Interviewer: The target is peptidase M14 from an unclassified Verrucomicrobiota bacterium.

Target sequence: MNREFWRDSAEPEVRILEAELLANRFYGIISLHADDTCTGLYGYAHDRLLNEALLRPALAASEQILPRDQRPMIDGFSAKEGVINQCFCGVLAAPPDQRPQPFDVIFETPALEPLDVQAQAAAVALQAILDEYRGFIAQGQDL

Starting antibody Fv: VH: QVQLQESGPGLVKPSETLSLTCTVSGSSIKYYNLHWVRQPPGKGLEGLGVILFLNITEYNSALMSRVTISKDNSKSQVSLKMSSLTAADTAVYYCARITRYRPQDVWGQGTTVTVSS VL: DIQMTQSPSSLSASLGDRVTISCSASQGMRSRVNWYQQKPDGTVKLLIYYTSKLYSGVPSRFSGSGSGTDYTLTISSLQPEDIATYYCQQGYYFLLTFGGGTKLEIK

The structures and binding effects are all computed estimates, untested by experiment.

In the first trial, numbering sequentially along the heavy chain (HC) and light chain (LC), does HC L54V/E58R leave binding better or worse?

Designer: Worse, by prediction, so the starting design remains the reference. Both positions are in CDR-H2. HC R58 turns a like-charge encounter with target D116 into a salt bridge, while valine at 54, like leucine, only grazes target A123. However, HC Y31 and F53 lose their backbone hydrogen bonds to target Q64 and Q120, respectively. Those losses may outweigh the new charge pair, though neither substitution can be blamed individually.

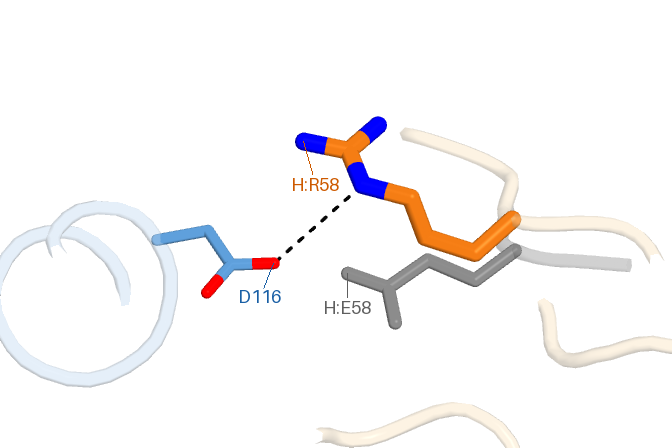
HC E58R beside target D116, with the old side chain gray, the new one orange and the target blue. The close-ups each come from a single predicted structure, whose polar contacts are dashed; the discussion ignores those that don't recur across predictions.

Interviewer: Does HC R100A improve recognition of the target?

Designer: No, predicted recognition is far worse. HC R100, in CDR-H3, makes a backbone-to-backbone hydrogen bond with target Q64, bonds to the backbone of I65, lies against I65 and V117, and forms a salt bridge with E113. Alanine has neither the reach nor the charge, and the antibody finds no reliable placement. That suggests the arginine is an anchor.

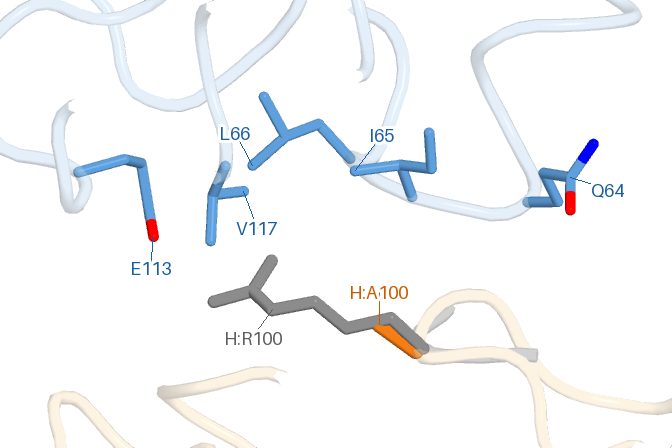
HC R100A overlaid on the reference pose, with target Q64, I65, E113 and V117.

Interviewer: Any binding benefit from HC R100G/R102Y?

Designer: None; the pair is a large predicted liability. Glycine removes the side chain at 100, and tyrosine replaces a CDR-H3 arginine that forms a salt bridge with target E63. No trustworthy pose emerges. Losing HC R100 could account for that, so we learn little about position 102.

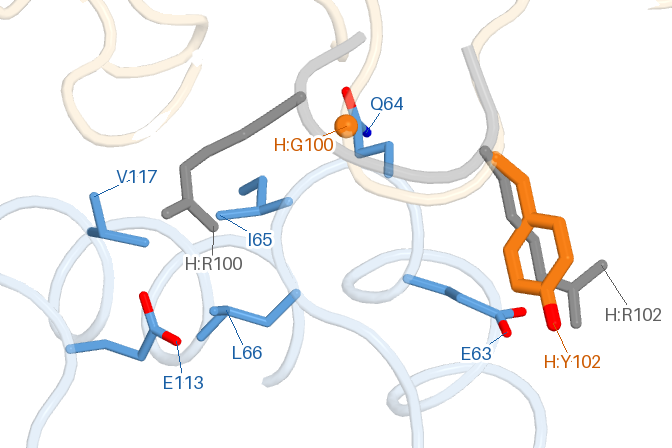
HC R100G/R102Y overlaid on the reference pose, with target E63, Q64, I65 and E113.

Interviewer: Is LC R32Y a gain or a loss, in your view?

Designer: Seemingly a gain, and it becomes the reference. LC R32, in CDR-L1, has a salt bridge with target E113. Tyrosine gives that up and sits lightly against the target's loop residues L66, P67 and E113, while nearby LC R30 takes up a bridge to E113. Since HC R100 also engages that glutamate, a neutral ring may suit this spot better than another positive charge.

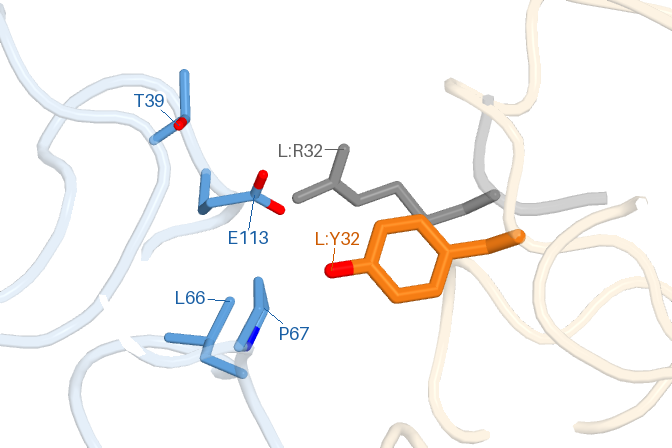
LC R32Y with target T39, L66, P67 and E113.

Interviewer: Tell me how HC F53Y/L54S compares with that reference.

Designer: Predicted binding is about equal, so the reference stays. HC F53 lies along a target helix at A123, V124 and Q127, with a backbone hydrogen bond to Q120. Tyrosine rests only on Q120 and A123, and serine at 54 has no lasting contact. HC N33 gains a hydrogen bond to target Q120, but HC L52 leaves that residue and HC Y31 loses its backbone bond to target Q64. The changes appear to balance out.

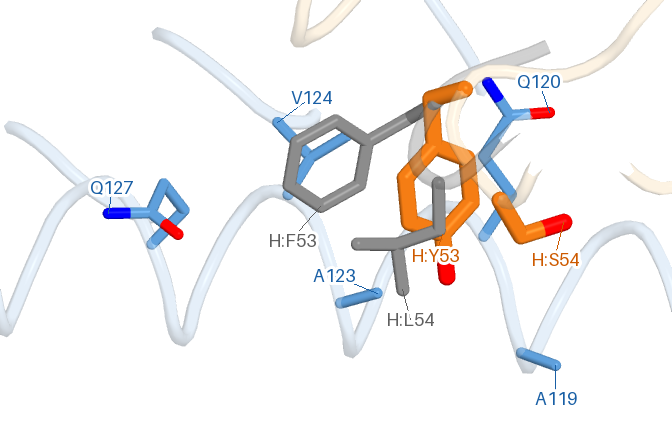
HC F53Y/L54S with target Q120, A123, V124 and Q127.

Interviewer: Is the target recognized better with HC R100S plus LC T51A?

Designer: No, far worse in the model, with no dependable pose. LC T51, in CDR-L2, has no consistent target contact to lose. The likelier cause is HC S100, which can form hydrogen bonds but is too short and lacks the charge to replace arginine at target E113.

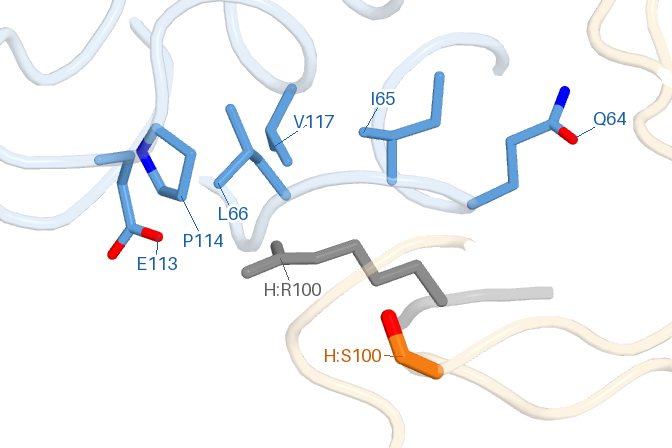
HC R100S overlaid on the reference pose, with target Q64, I65, E113 and V117.

Interviewer: Any benefit from HC L52Y/R100Y?

Designer: None, and the expected cost is large. HC L52, in CDR-H2, normally rests against target Q120, but with both tyrosines the complex has no convincing arrangement. Their effects can't be separated, though aromatic bulk at 100 offers no charge to pair with target E113.

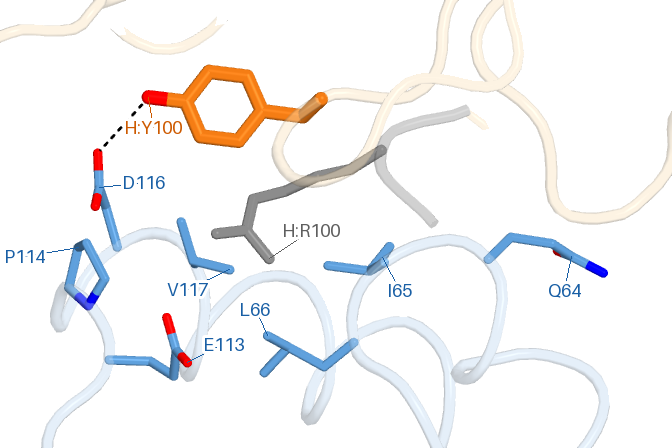
HC R100Y with target Q64, I65, E113, D116 and V117.

Interviewer: Would you call HC L54M/R100L a gain or a loss?

Designer: Seemingly a large loss, and the binding geometry is uncertain. HC L54 only brushes target A123, so suspicion falls on position 100. Leucine could in principle cover target I65 and V117, but it has no polar tip, which suggests that hydrophobic contact alone is insufficient.

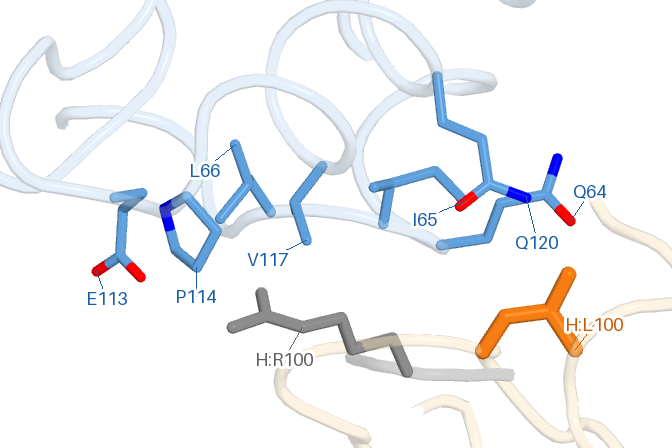
HC R100L with target Q64, I65, E113 and V117.

Interviewer: Does LC F94S leave binding better or worse?

Designer: Neither; it looks about equal in the model, and we keep the phenylalanine. That CDR-L3 ring covers target I65, D116, V117 and Q120, whereas serine hydrogen-bonds to D116. HC Y31 also shifts, trading bonds with target Q64 and D131 for bonds with Q120 and Q127. The new polar contacts may compensate for the lost packing.

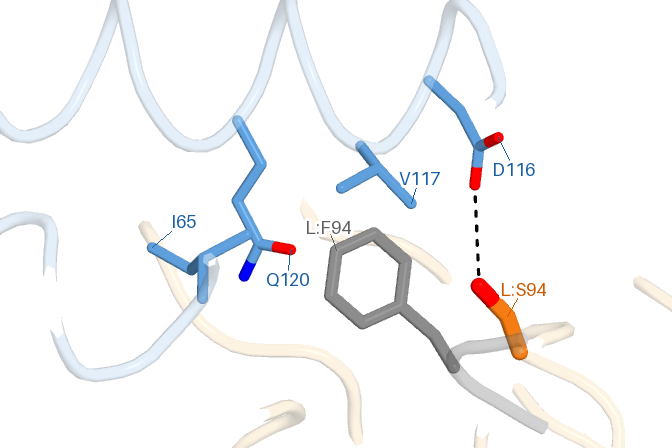
LC F94S with target I65, D116, V117 and Q120.

Interviewer: Does HC R102Y plus LC Y93S confer better recognition?

Designer: Yes, predicted recognition improves, and this is the new reference. HC Y102 gives up the salt bridge to target E63 but still leans on it, and adds a hydrogen bond between their backbones. In CDR-L3, LC S93 loses the tyrosine's contact with target P114, and LC F94 comes away from target D116. The backbone bond is a plausible source of the gain, although neither substitution is tested alone. The earlier loss with HC R100G/R102Y now points more firmly to the glycine.

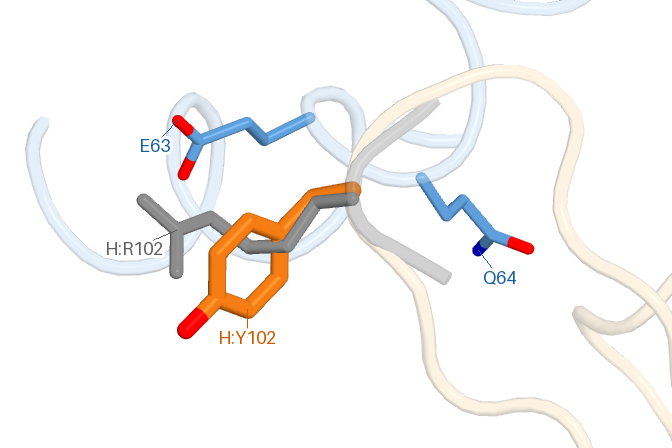
HC R102Y with target E63 and Q64.

Interviewer: Does binding benefit from HC L54N/R100T?

Designer: No, it is predicted to suffer greatly, and the antibody binds in a different pose. HC T100 still hydrogen-bonds to the backbone of target Q64 but loses I65, V117 and E113. HC N54 just skims target Q127. Holding Q64 apparently can't make up for the arginine's other contacts.

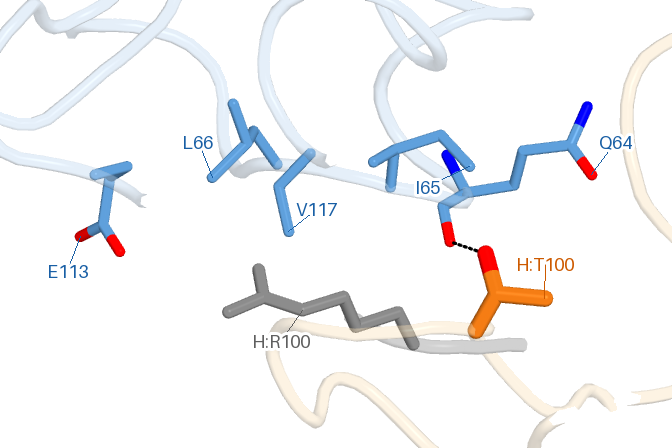
HC R100T with target Q64, I65, E113 and V117.

Interviewer: Gain or loss for HC Y31F/N33Q?

Designer: A predicted gain, which we carry forward as the reference. Both sit in CDR-H1. HC Y31 touches target Q127 and hydrogen-bonds to D131. Without the hydroxyl, the ring settles among target A61, V124, Q127 and A128, a largely nonpolar patch, and the residue makes a backbone hydrogen bond to Q64. Target D131 pairs with HC K30 instead. At HC 33, the longer glutamine turns a faint contact with target Q64 into a hydrogen bond.

Together these seem to outweigh the lost contacts of HC Y101 with target I65 and LC R30 with target E113, but I can't divide the credit between them.

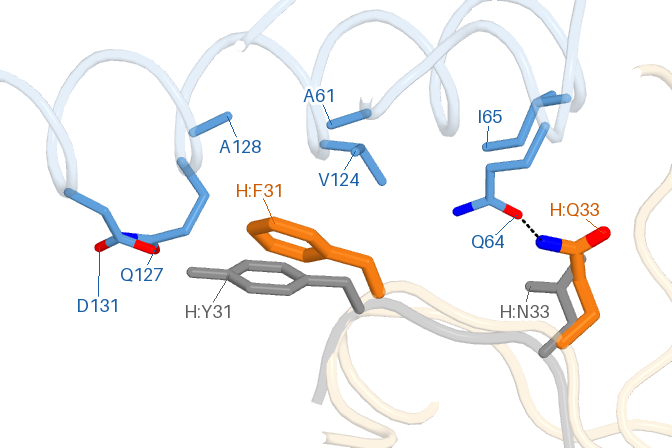
HC Y31F/N33Q with target A61, Q64, V124, Q127, A128 and D131.

Interviewer: Is binding better or worse with HC I98P?

Designer: Worse, as modeled, so isoleucine stays. Neither residue at this CDR-H3 position keeps contact with the target, so the effect is probably indirect. Proline restricts the backbone and may disturb neighboring CDR-H1. HC F31 and Q33 both lose their hydrogen bonds to target Q64, and the phenylalanine slips off target A128, although LC F94 regains target D116.

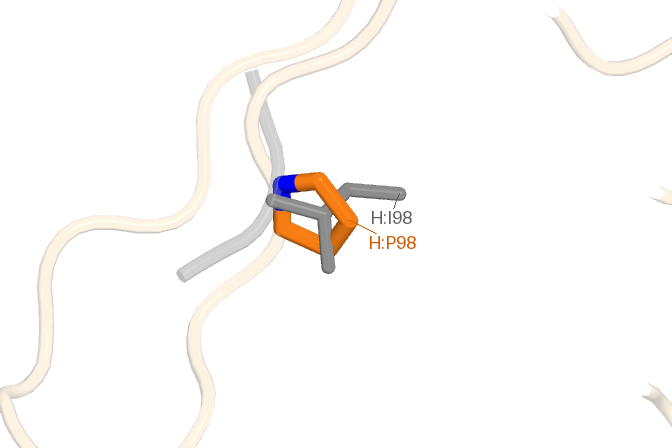
HC I98P, with the reference overlaid on the variant's pose and no target residue close enough to draw.

Interviewer: Does HC R100T by itself improve recognition?

Designer: No, computed recognition is far worse. Threonine keeps the backbone bond with target Q64 and some packing on I65, but loses the bond to I65's backbone, the V117 contact and the E113 salt bridge. The hold of HC F31 and Y32 on target Q64 also goes. HC R97 bonds to target Q64 and LC R30 picks up target E113, yet these don't rescue it. This substitution alone is enough for a large loss.

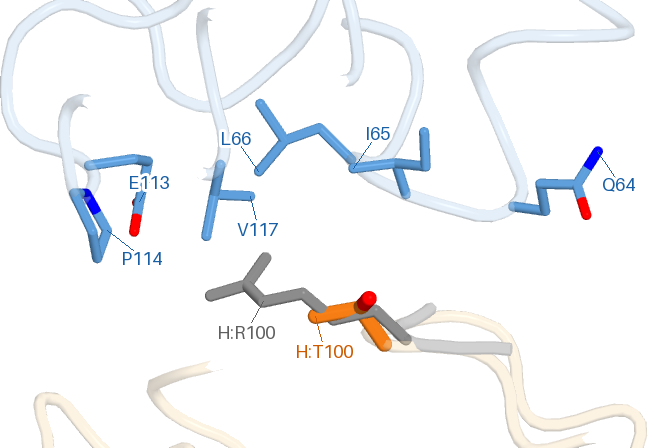
HC R100T with target Q64, I65, E113, P114 and V117.

Interviewer: Which design comes out best overall?

Designer: The one with HC Y31F/N33Q/R102Y and LC R32Y/Y93S. It is predicted to bind far better than the start, with a confidently modeled interface.

Its sequence: VH: QVQLQESGPGLVKPSETLSLTCTVSGSSIKFYQLHWVRQPPGKGLEGLGVILFLNITEYNSALMSRVTISKDNSKSQVSLKMSSLTAADTAVYYCARITRYYPQDVWGQGTTVTVSS VL: DIQMTQSPSSLSASLGDRVTISCSASQGMRSYVNWYQQKPDGTVKLLIYYTSKLYSGVPSRFSGSGSGTDYTLTISSLQPEDIATYYCQQGYSFLLTFGGGTKLEIK

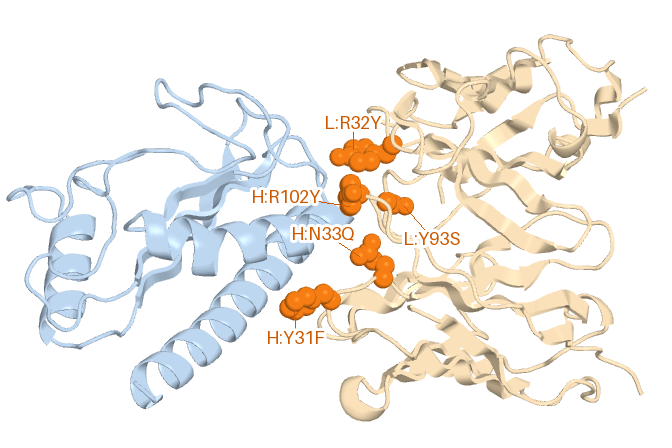
The whole final complex, with the target pale blue, the antibody pale orange and the side chains that differ from the start as orange spheres.

Interviewer: What does this target want from a binder?

Designer: Above all, the predictions favor arginine at HC 100, long enough to lie across target I65 and V117 and charged to pair with E113. They favor surrounding target Q64 with hydrogen bonds from HC F31, Q33, R100 and Y101, with HC Y102 adding a backbone bond to target E63.

Along the target helix from Q120 to D131, the best model uses nonpolar rings at HC 31 and 53, leucine at HC 52, and HC K30 opposite the aspartate. At the target's E113–P114 loop, tyrosine is favored over arginine at LC 32, ultimately hydrogen-bonding to E113, while LC Y92 rests on P114. LC 94 accepts either phenylalanine or serine.

The predictions argue against replacing HC R100, putting proline at HC 98, or judging a design by its salt bridges alone. Two improvements give one up, while the variant that adds one at target D116 fares worse.